User: The target is Group-specific protein, from Bacillales.

Target sequence: MCHEKISELIKEVDAELVFWDKKELVRRTMMCWPTILNQFFYDPRFTKHKIGTKWYFPAKETRDFLIKWLSEQPKH

Starting minibinder: MSKKVKRLMQTPRVKMMASMLVNLSPGLSADETDRILEDFRKKAESKGSKELMAVAAAAREQWEIIKAKRAA

A model of the two together, with the target as the first chain:
């Protein structure tokens, strides 16, 4: 009955994520975690927060960093 | 647009980079996404990078398809 309206509301809430976790970063970059570690995780410009045993990345700053990082590729 | 840029747009590397650029946009408005893609294109042009120009063009193509589907 209200399945379409509920789906639309869930979609809007998901679109407002403030922080990305590890799975979201993998999804956004289309890179596996070892590749992320090798390519940009230790870049001093990359903002990351560890809470307990898990990493969290502020969505806005991470997006801005990755766009800039892409514009610098290839570095090899 | 140059022939080299059009050829680069068909390569798996450029397609992957373009998809990443577009995939960073969920959570942004269409206007914000349009601005990000245009800013990337301008940066690619200023660097003189044919590969980055191809990424910008491929990302714009993917984004315009997504916008059209969301408007439907």
């Amino acid at each position: 009955m209200c399945h379409e309206k509920i789906s639309e509301l869930i979609k809007e809430v998901d679109a407002e994520l403030v922080f990305w976790d590890k799975k979201e970063l993998v999804r956004r970059t289309m890179m596996c975690w070892p590749t992320i570690l090798n390519q940009f995780f230790y870049d001093p410009r990359f903002t990351k927060h560890k809470i307990g045993t898990k990493w969290y990345f502020p969505a806005k700053e991470t997006r801005d960093f990755l766009i800039k990082w892409l514009s610098e590729q290839p570095k090899h | 647009m140059s022939k080299k840029v059009k050829r680069l747009m068909q390569t798996p590397r450029v397609k992957m980079m373009a998809s990443m650029l577009v995939n960073l946009s969920p959570g942004l408005s269409a206007d914000e996404t349009d601005r990000i893609l245009e800013d990337f294109r301008k940066k690619a042009e200023s660097k003189g990078s044919k590969e980055l120009m191809a990424v910008a063009a491929a990302a714009r193509e993917q984004w315009e398809i997504i916008k059209a589907k969301r408007a439907a």

Expert: All structures and outcomes here are computed, and none has been confirmed by experiment.

User: The first step is A30->V + K43->D. Binder A30 has no stable contact, while K43 rests against target S71. Does this improve or worsen binding?

Expert: It improves predicted binding and becomes the current lead. V30 still has no lasting contact, and D43 only grazes target S71. Three contacts appear elsewhere: binder R13 hydrogen-bonds to the backbone of target Q73, binder K47 adds a hydrogen bond to target S71, and binder L52 meets target P74. Shortening residue 43 may let this edge settle closer, though neither replacement is tested alone.

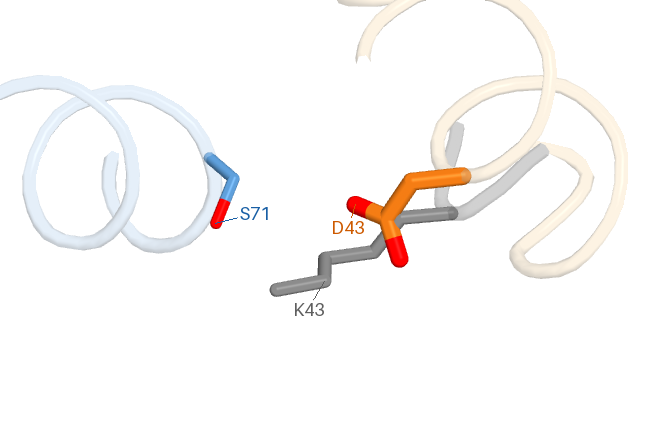
K43->D beside target S71, with the old side chain gray, the new one orange and target residues blue. These views use one predicted model apiece and draw its polar contacts as dashes; the description keeps to bonds found in a majority of the models.

User: Binder R13 now bonds to the backbone of target Q73, and N23 to that of target R27 and R28. Is R13->S + N23->I likely to gain or lose affinity?

Expert: Likely to lose a great deal, by the prediction. S13 has no steady partner, and I23 lies against target R28 and M30 without the hydrogen bonds. Binder L24 and P26 each lose a backbone hydrogen bond too. A branched, nonpolar side chain may fit poorly against the target's backbone here, although R13->S could contribute.

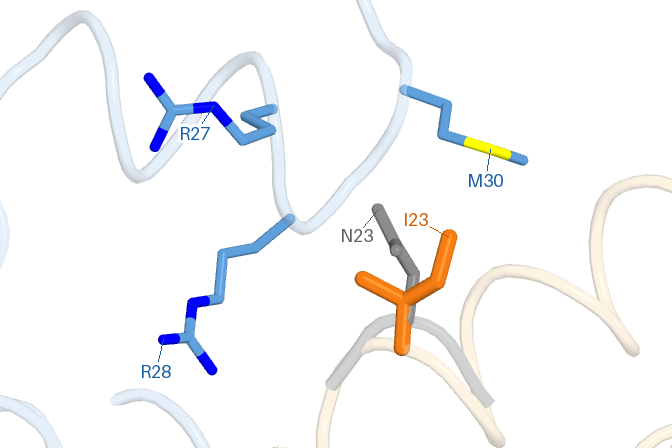
N23->I with target R27, R28 and M30.

User: Binder L24 sits against target W20 and L66, and its backbone bonds to target R28 and R63. Binder F40 touches target L70 and S71. Does L24->F + F40->L strengthen the hold?

Expert: No, predicted binding gets much weaker. No reliable bound arrangement emerges, so the new contacts are unknown. Phenylalanine may be too large for the space at 24, and leucine may cover less surface at 40.

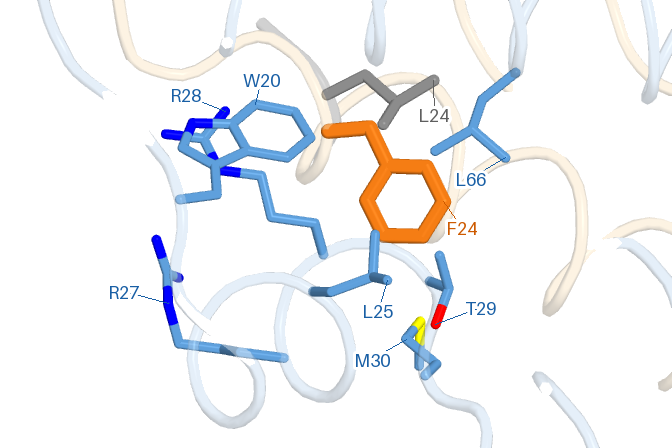
L24->F laid onto the earlier design's pose, with target W20, L25, R27, R28, T29, M30 and L66.

User: Binder L21 contacts target I67 and L70, and N23 bonds to the backbone of target R27 and R28. Is L21->I + N23->Q likely to hurt the interaction?

Expert: Yes, it is predicted to hurt. I21 keeps only target L70. Q23 still bonds to target R27 and reaches M30, but its bond to target R28 now comes from its own backbone. Binder M20 loses target L66 and W69. Both replacements preserve chemistry while changing shape, which suggests a close fit along this helix.

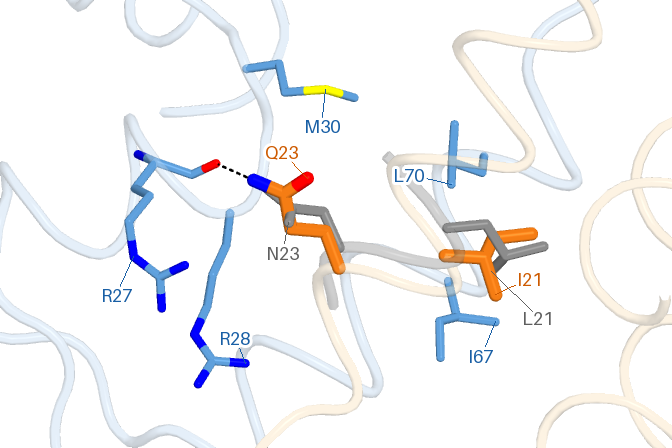
L21->I + N23->Q with target R27, R28, M30, I67 and L70.

User: Binder S25 only brushes target R28 and R63, and binder Q62 has no stable contact. Can you tell me whether S25->L + Q62->R improves or worsens binding to the target?

Expert: It improves predicted binding, and this design becomes the current lead. L25 lightly touches target R28, R63 and I67, while R62 finds no steady partner. Binder L24 gains contact with target R28 as binder I36 loosens from target I67. Leucine favors helices more than serine does and may steady this segment, but these small contact changes do not clearly explain the gain or separate the replacements.

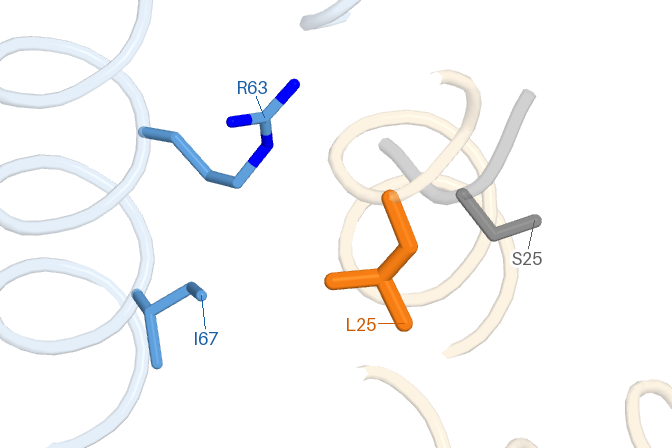
S25->L with target R63 and I67.

User: Binder G27, in a loop, grazes target E16, and binder I36 grazes target I67. Assess whether G27->A + I36->M gains or loses affinity.

Expert: It is expected to lose heavily. A27 skims target A15 and M36 settles against target I67, but binder R13 and L24 each lose a hydrogen bond, and binder M20 leaves target L66. Glycine permits backbone angles that other residues resist, so the loop may be strained, though methionine could share the blame.

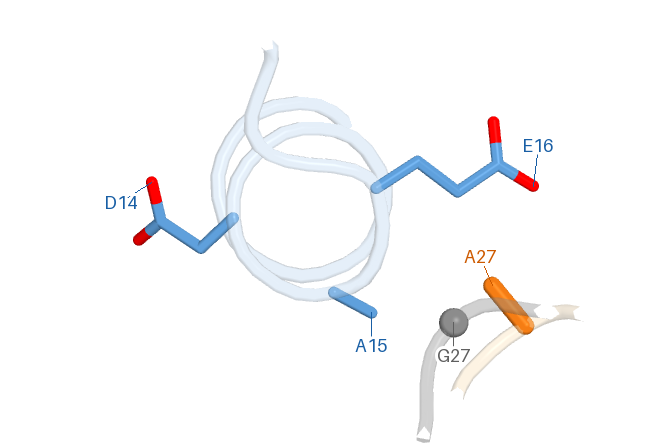
G27->A with target D14, A15 and E16.

User: Does G27->F alone, replacing that glycine near target E16, strengthen the binder's hold?

Expert: No, modelled binding is far weaker. F27 leans on target R28 and binder F40 picks up target L70, while binder R13 and L52 lose target Q73 and P74, respectively. Here the damage traces to position 27, perhaps because a side chain reshapes the loop and shifts the binder.

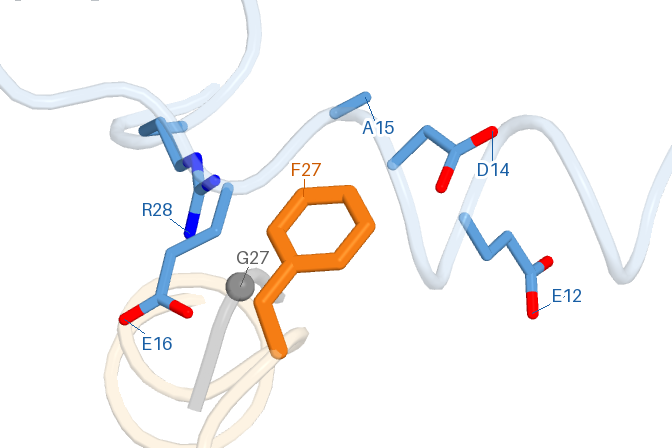
G27->F with target E12, D14, A15, E16 and R28.

User: Binder L25 lightly touches target R28, R63 and I67, and F40 now rests on target I67 and S71. Is L25->V + F40->Q likely to hurt?

Expert: Yes, predicted binding falls. V25 no longer reaches target I67, Q40 loses target S71, and binder L24 stops packing against target R28. Valine is shorter and less suited to a helix, while glutamine puts a polar group against a nonpolar surface. Either could account for the loss.

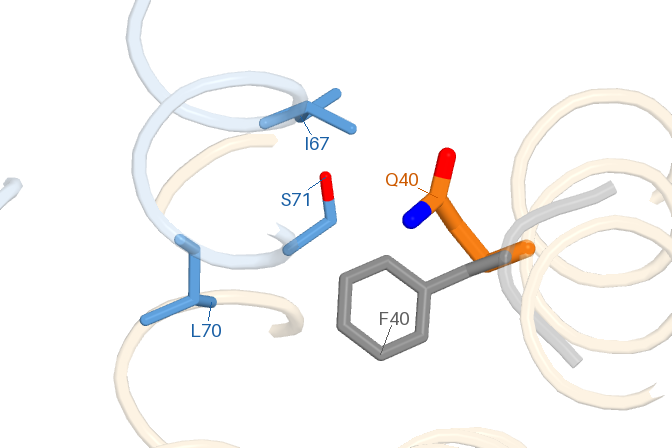
F40->Q with target I67, L70 and S71.

User: Binder L21 lies against target I67 and L70, with binder L25 a helical turn away, near target R63. Does L21->M + L25->N improve or worsen binding?

Expert: It sharply worsens predicted binding, and the binder cannot be placed with confidence. With no contacts to inspect, one possibility is that flexible methionine and polar asparagine disrupt the nonpolar face the two leucines form.

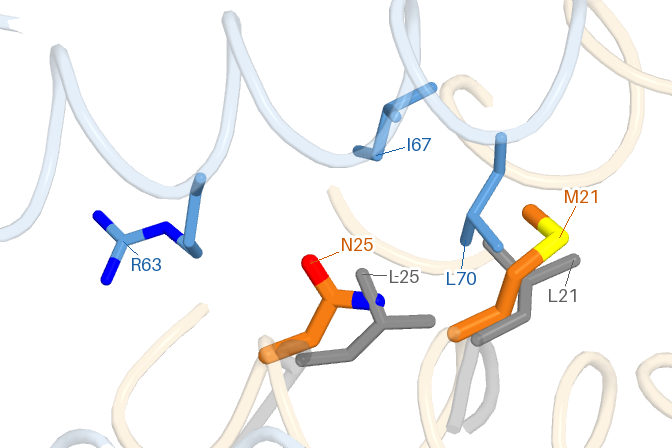
L21->M + L25->N with target R63, I67 and L70.

User: Binder N23 bonds to the backbone of target R27 and R28, and binder G27 sits near target E16. Would N23->P + G27->S gain or lose affinity?

Expert: A large loss is predicted, with no dependable bound structure. Proline lacks a backbone amide hydrogen and probably distorts the helix, while serine may restrict the loop as other replacements of that glycine seem to.

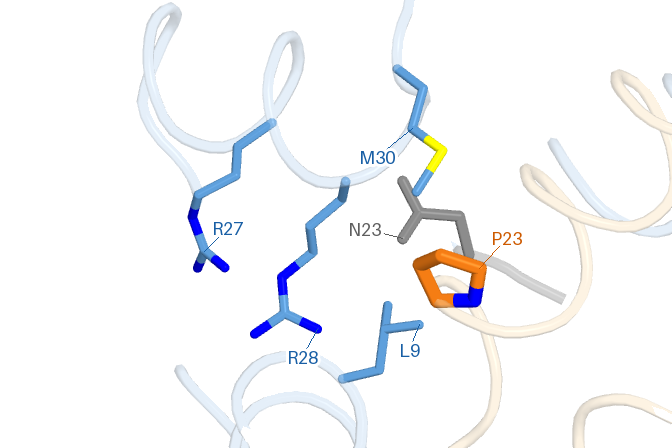
N23->P with target L9, R27, R28 and M30.

User: Binder G27 brushes target E16, and binder L52 contacts target S71 and P74. Does G27->Y + L52->I tighten the hold?

Expert: No, computed binding weakens. Y27 spreads over target A15, E16 and R28, while I52 keeps only target S71. Binder R13, P26 and K47 each lose a hydrogen bond. The ring's added contacts may come at the cost of the loop's fit, though its effect is not separated from that of I52.

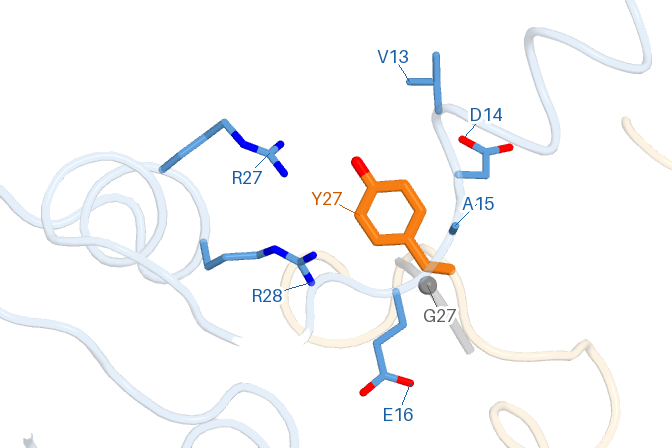
G27->Y with target V13, D14, A15, E16, R27 and R28.

User: Is L52->V alone, shortening the leucine against target S71 and P74, likely to hurt?

Expert: No, the predicted interaction stays about the same, and the current lead is kept. V52 retains target S71 but loses P74, binder R13 loses its bond to target Q73, and binder F40 gains target L70. Those lost contacts therefore seem dispensable, or at least easy to offset.

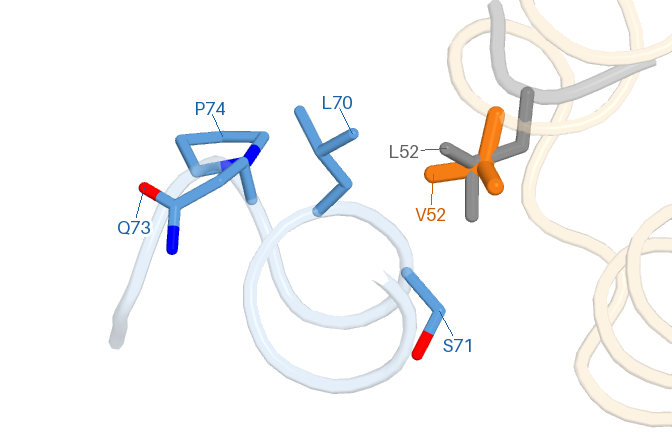
L52->V with target L70, S71, Q73 and P74.

User: Binder L28, in the loop, lies against target R63. Does L28->F improve binding or worsen it?

Expert: It worsens predicted binding greatly. F28 still touches target R63, while binder R13 and L52 lose target Q73 and P74. Similar losses are tolerated in the previous step, so the contacts alone do not explain this. The larger ring may fit the loop poorly.

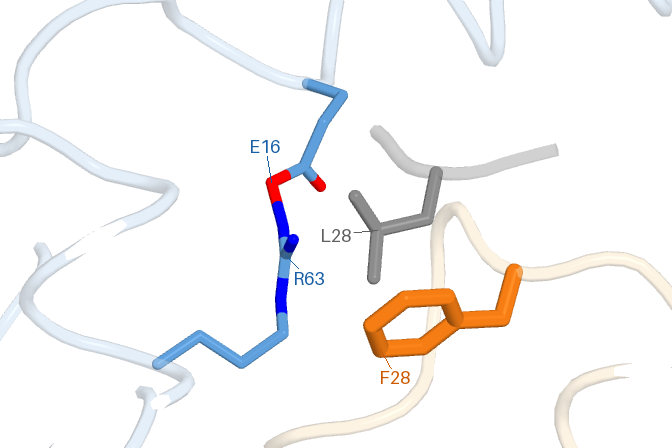
L28->F with target E16 and R63.

User: Binder R13 bonds to target Q73. Binder P26 rests on target R28, and its backbone bonds to target R28 and R63. Is R13->F + P26->Y likely to gain or lose affinity?

Expert: Likely neither; predicted affinity holds, and the current lead stays. F13 trades the hydrogen bond for contact with target P74, and Y26 keeps target R28 but loses R63. Binder M17, N23 and L25 gain contacts while M20 and L21 lose some, so the changes may cancel.

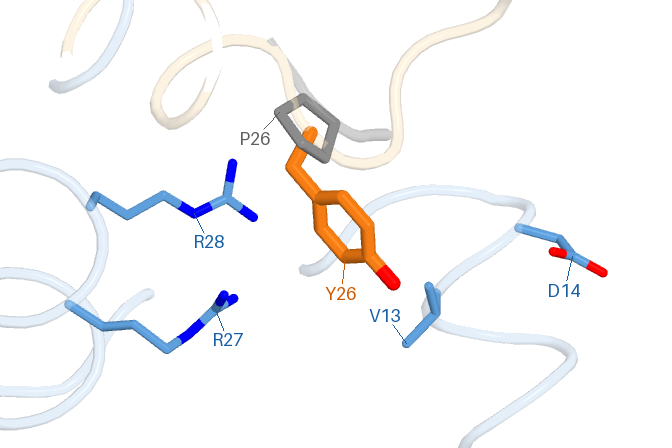
P26->Y with target V13, D14, R27 and R28.

User: Binder L24 nestles among target W20, R28 and L66, and R13 has its bond to target Q73. Does R13->F + L24->S strengthen binding?

Expert: No, it is predicted to be much weaker, with no trustworthy placement of the binder. Since R13->F is tolerated alongside P26->Y, suspicion falls on L24->S. Small, polar serine probably leaves a nonpolar hollow unfilled.

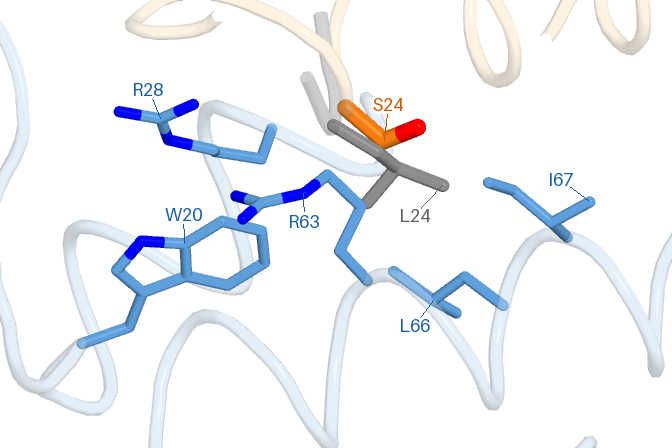
L24->S with target W20, R28, R63, L66 and I67.

User: Binder P26 touches target R28 and bonds through its backbone to target R28 and R63. Is P26->E likely to hurt the interaction?

Expert: No, it is predicted to help, and it becomes the current lead. E26 forms salt bridges with target R27 and R28 and keeps the backbone bond to R28, though not to R63. Binder L25 settles against target R63, while binder L24 stops packing against target R28. Binder N23 exchanges its side-chain hydrogen bonds for a backbone bond to target R28. Attraction to the two arginines probably outweighs the losses and the repulsion from nearby target E24.

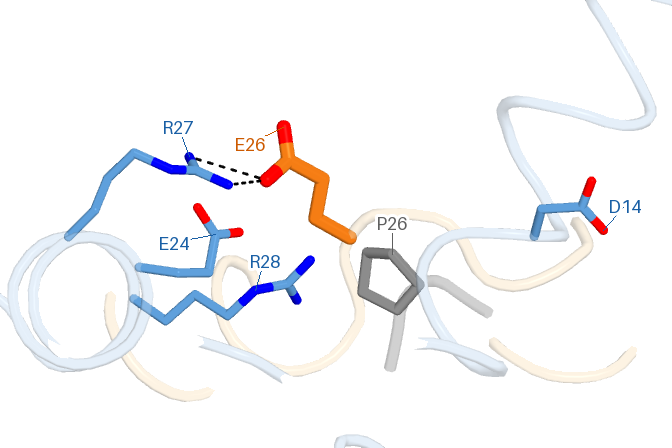
P26->E with target D14, E24, R27 and R28.

User: Which design is best overall, and what does this target want from a binder?

Expert: The best carries S25->L + P26->E + A30->V + K43->D + Q62->R. Its predicted binding is far better than the starting design's, and its interface is modelled with confidence.

Final sequence: MSKKVKRLMQTPRVKMMASMLVNLLEGLSVDETDRILEDFRKDAESKGSKELMAVAAAARERWEIIKAKRAA

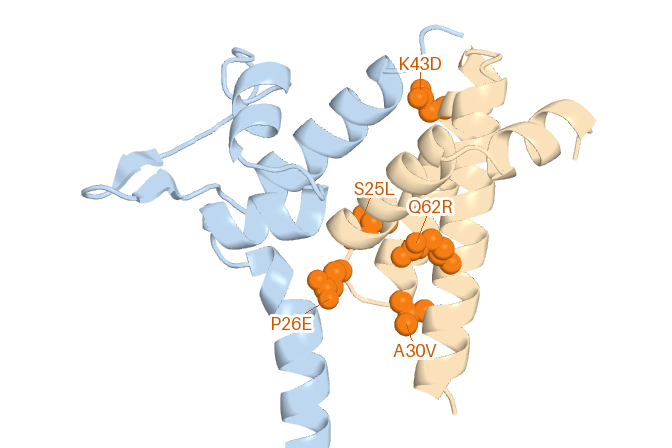
The final complex, with the target pale blue, the binder pale orange and side chains that differ from the start as orange spheres.

The predictions favor a nonpolar face, made of binder M17, M20, L21, L24 and F40, over target W20, T29, L66, I67, W69 and L70. Leucine looks especially suitable at binder 24, since variants with a larger or a smaller, polar residue there fare very badly. The predictions also favor asparagine at binder 23 and leucine at 25, although all of this evidence comes from paired replacements.

The clearest preferences lie in the binder's loop: glutamate at 26 to meet target R27 and R28, glycine at 27, and leucine rather than phenylalanine at 28. Binder R13, K47, E51 and L52 line the edge around target S71, Q73 and P74, where binder positions 13 and 52 tolerate some change.

The predictions argue against adding a side chain at binder 27, even one that makes new contacts. More tentatively, they disfavor proline at 23, reshaping L21, and polar amides at 25 or 40.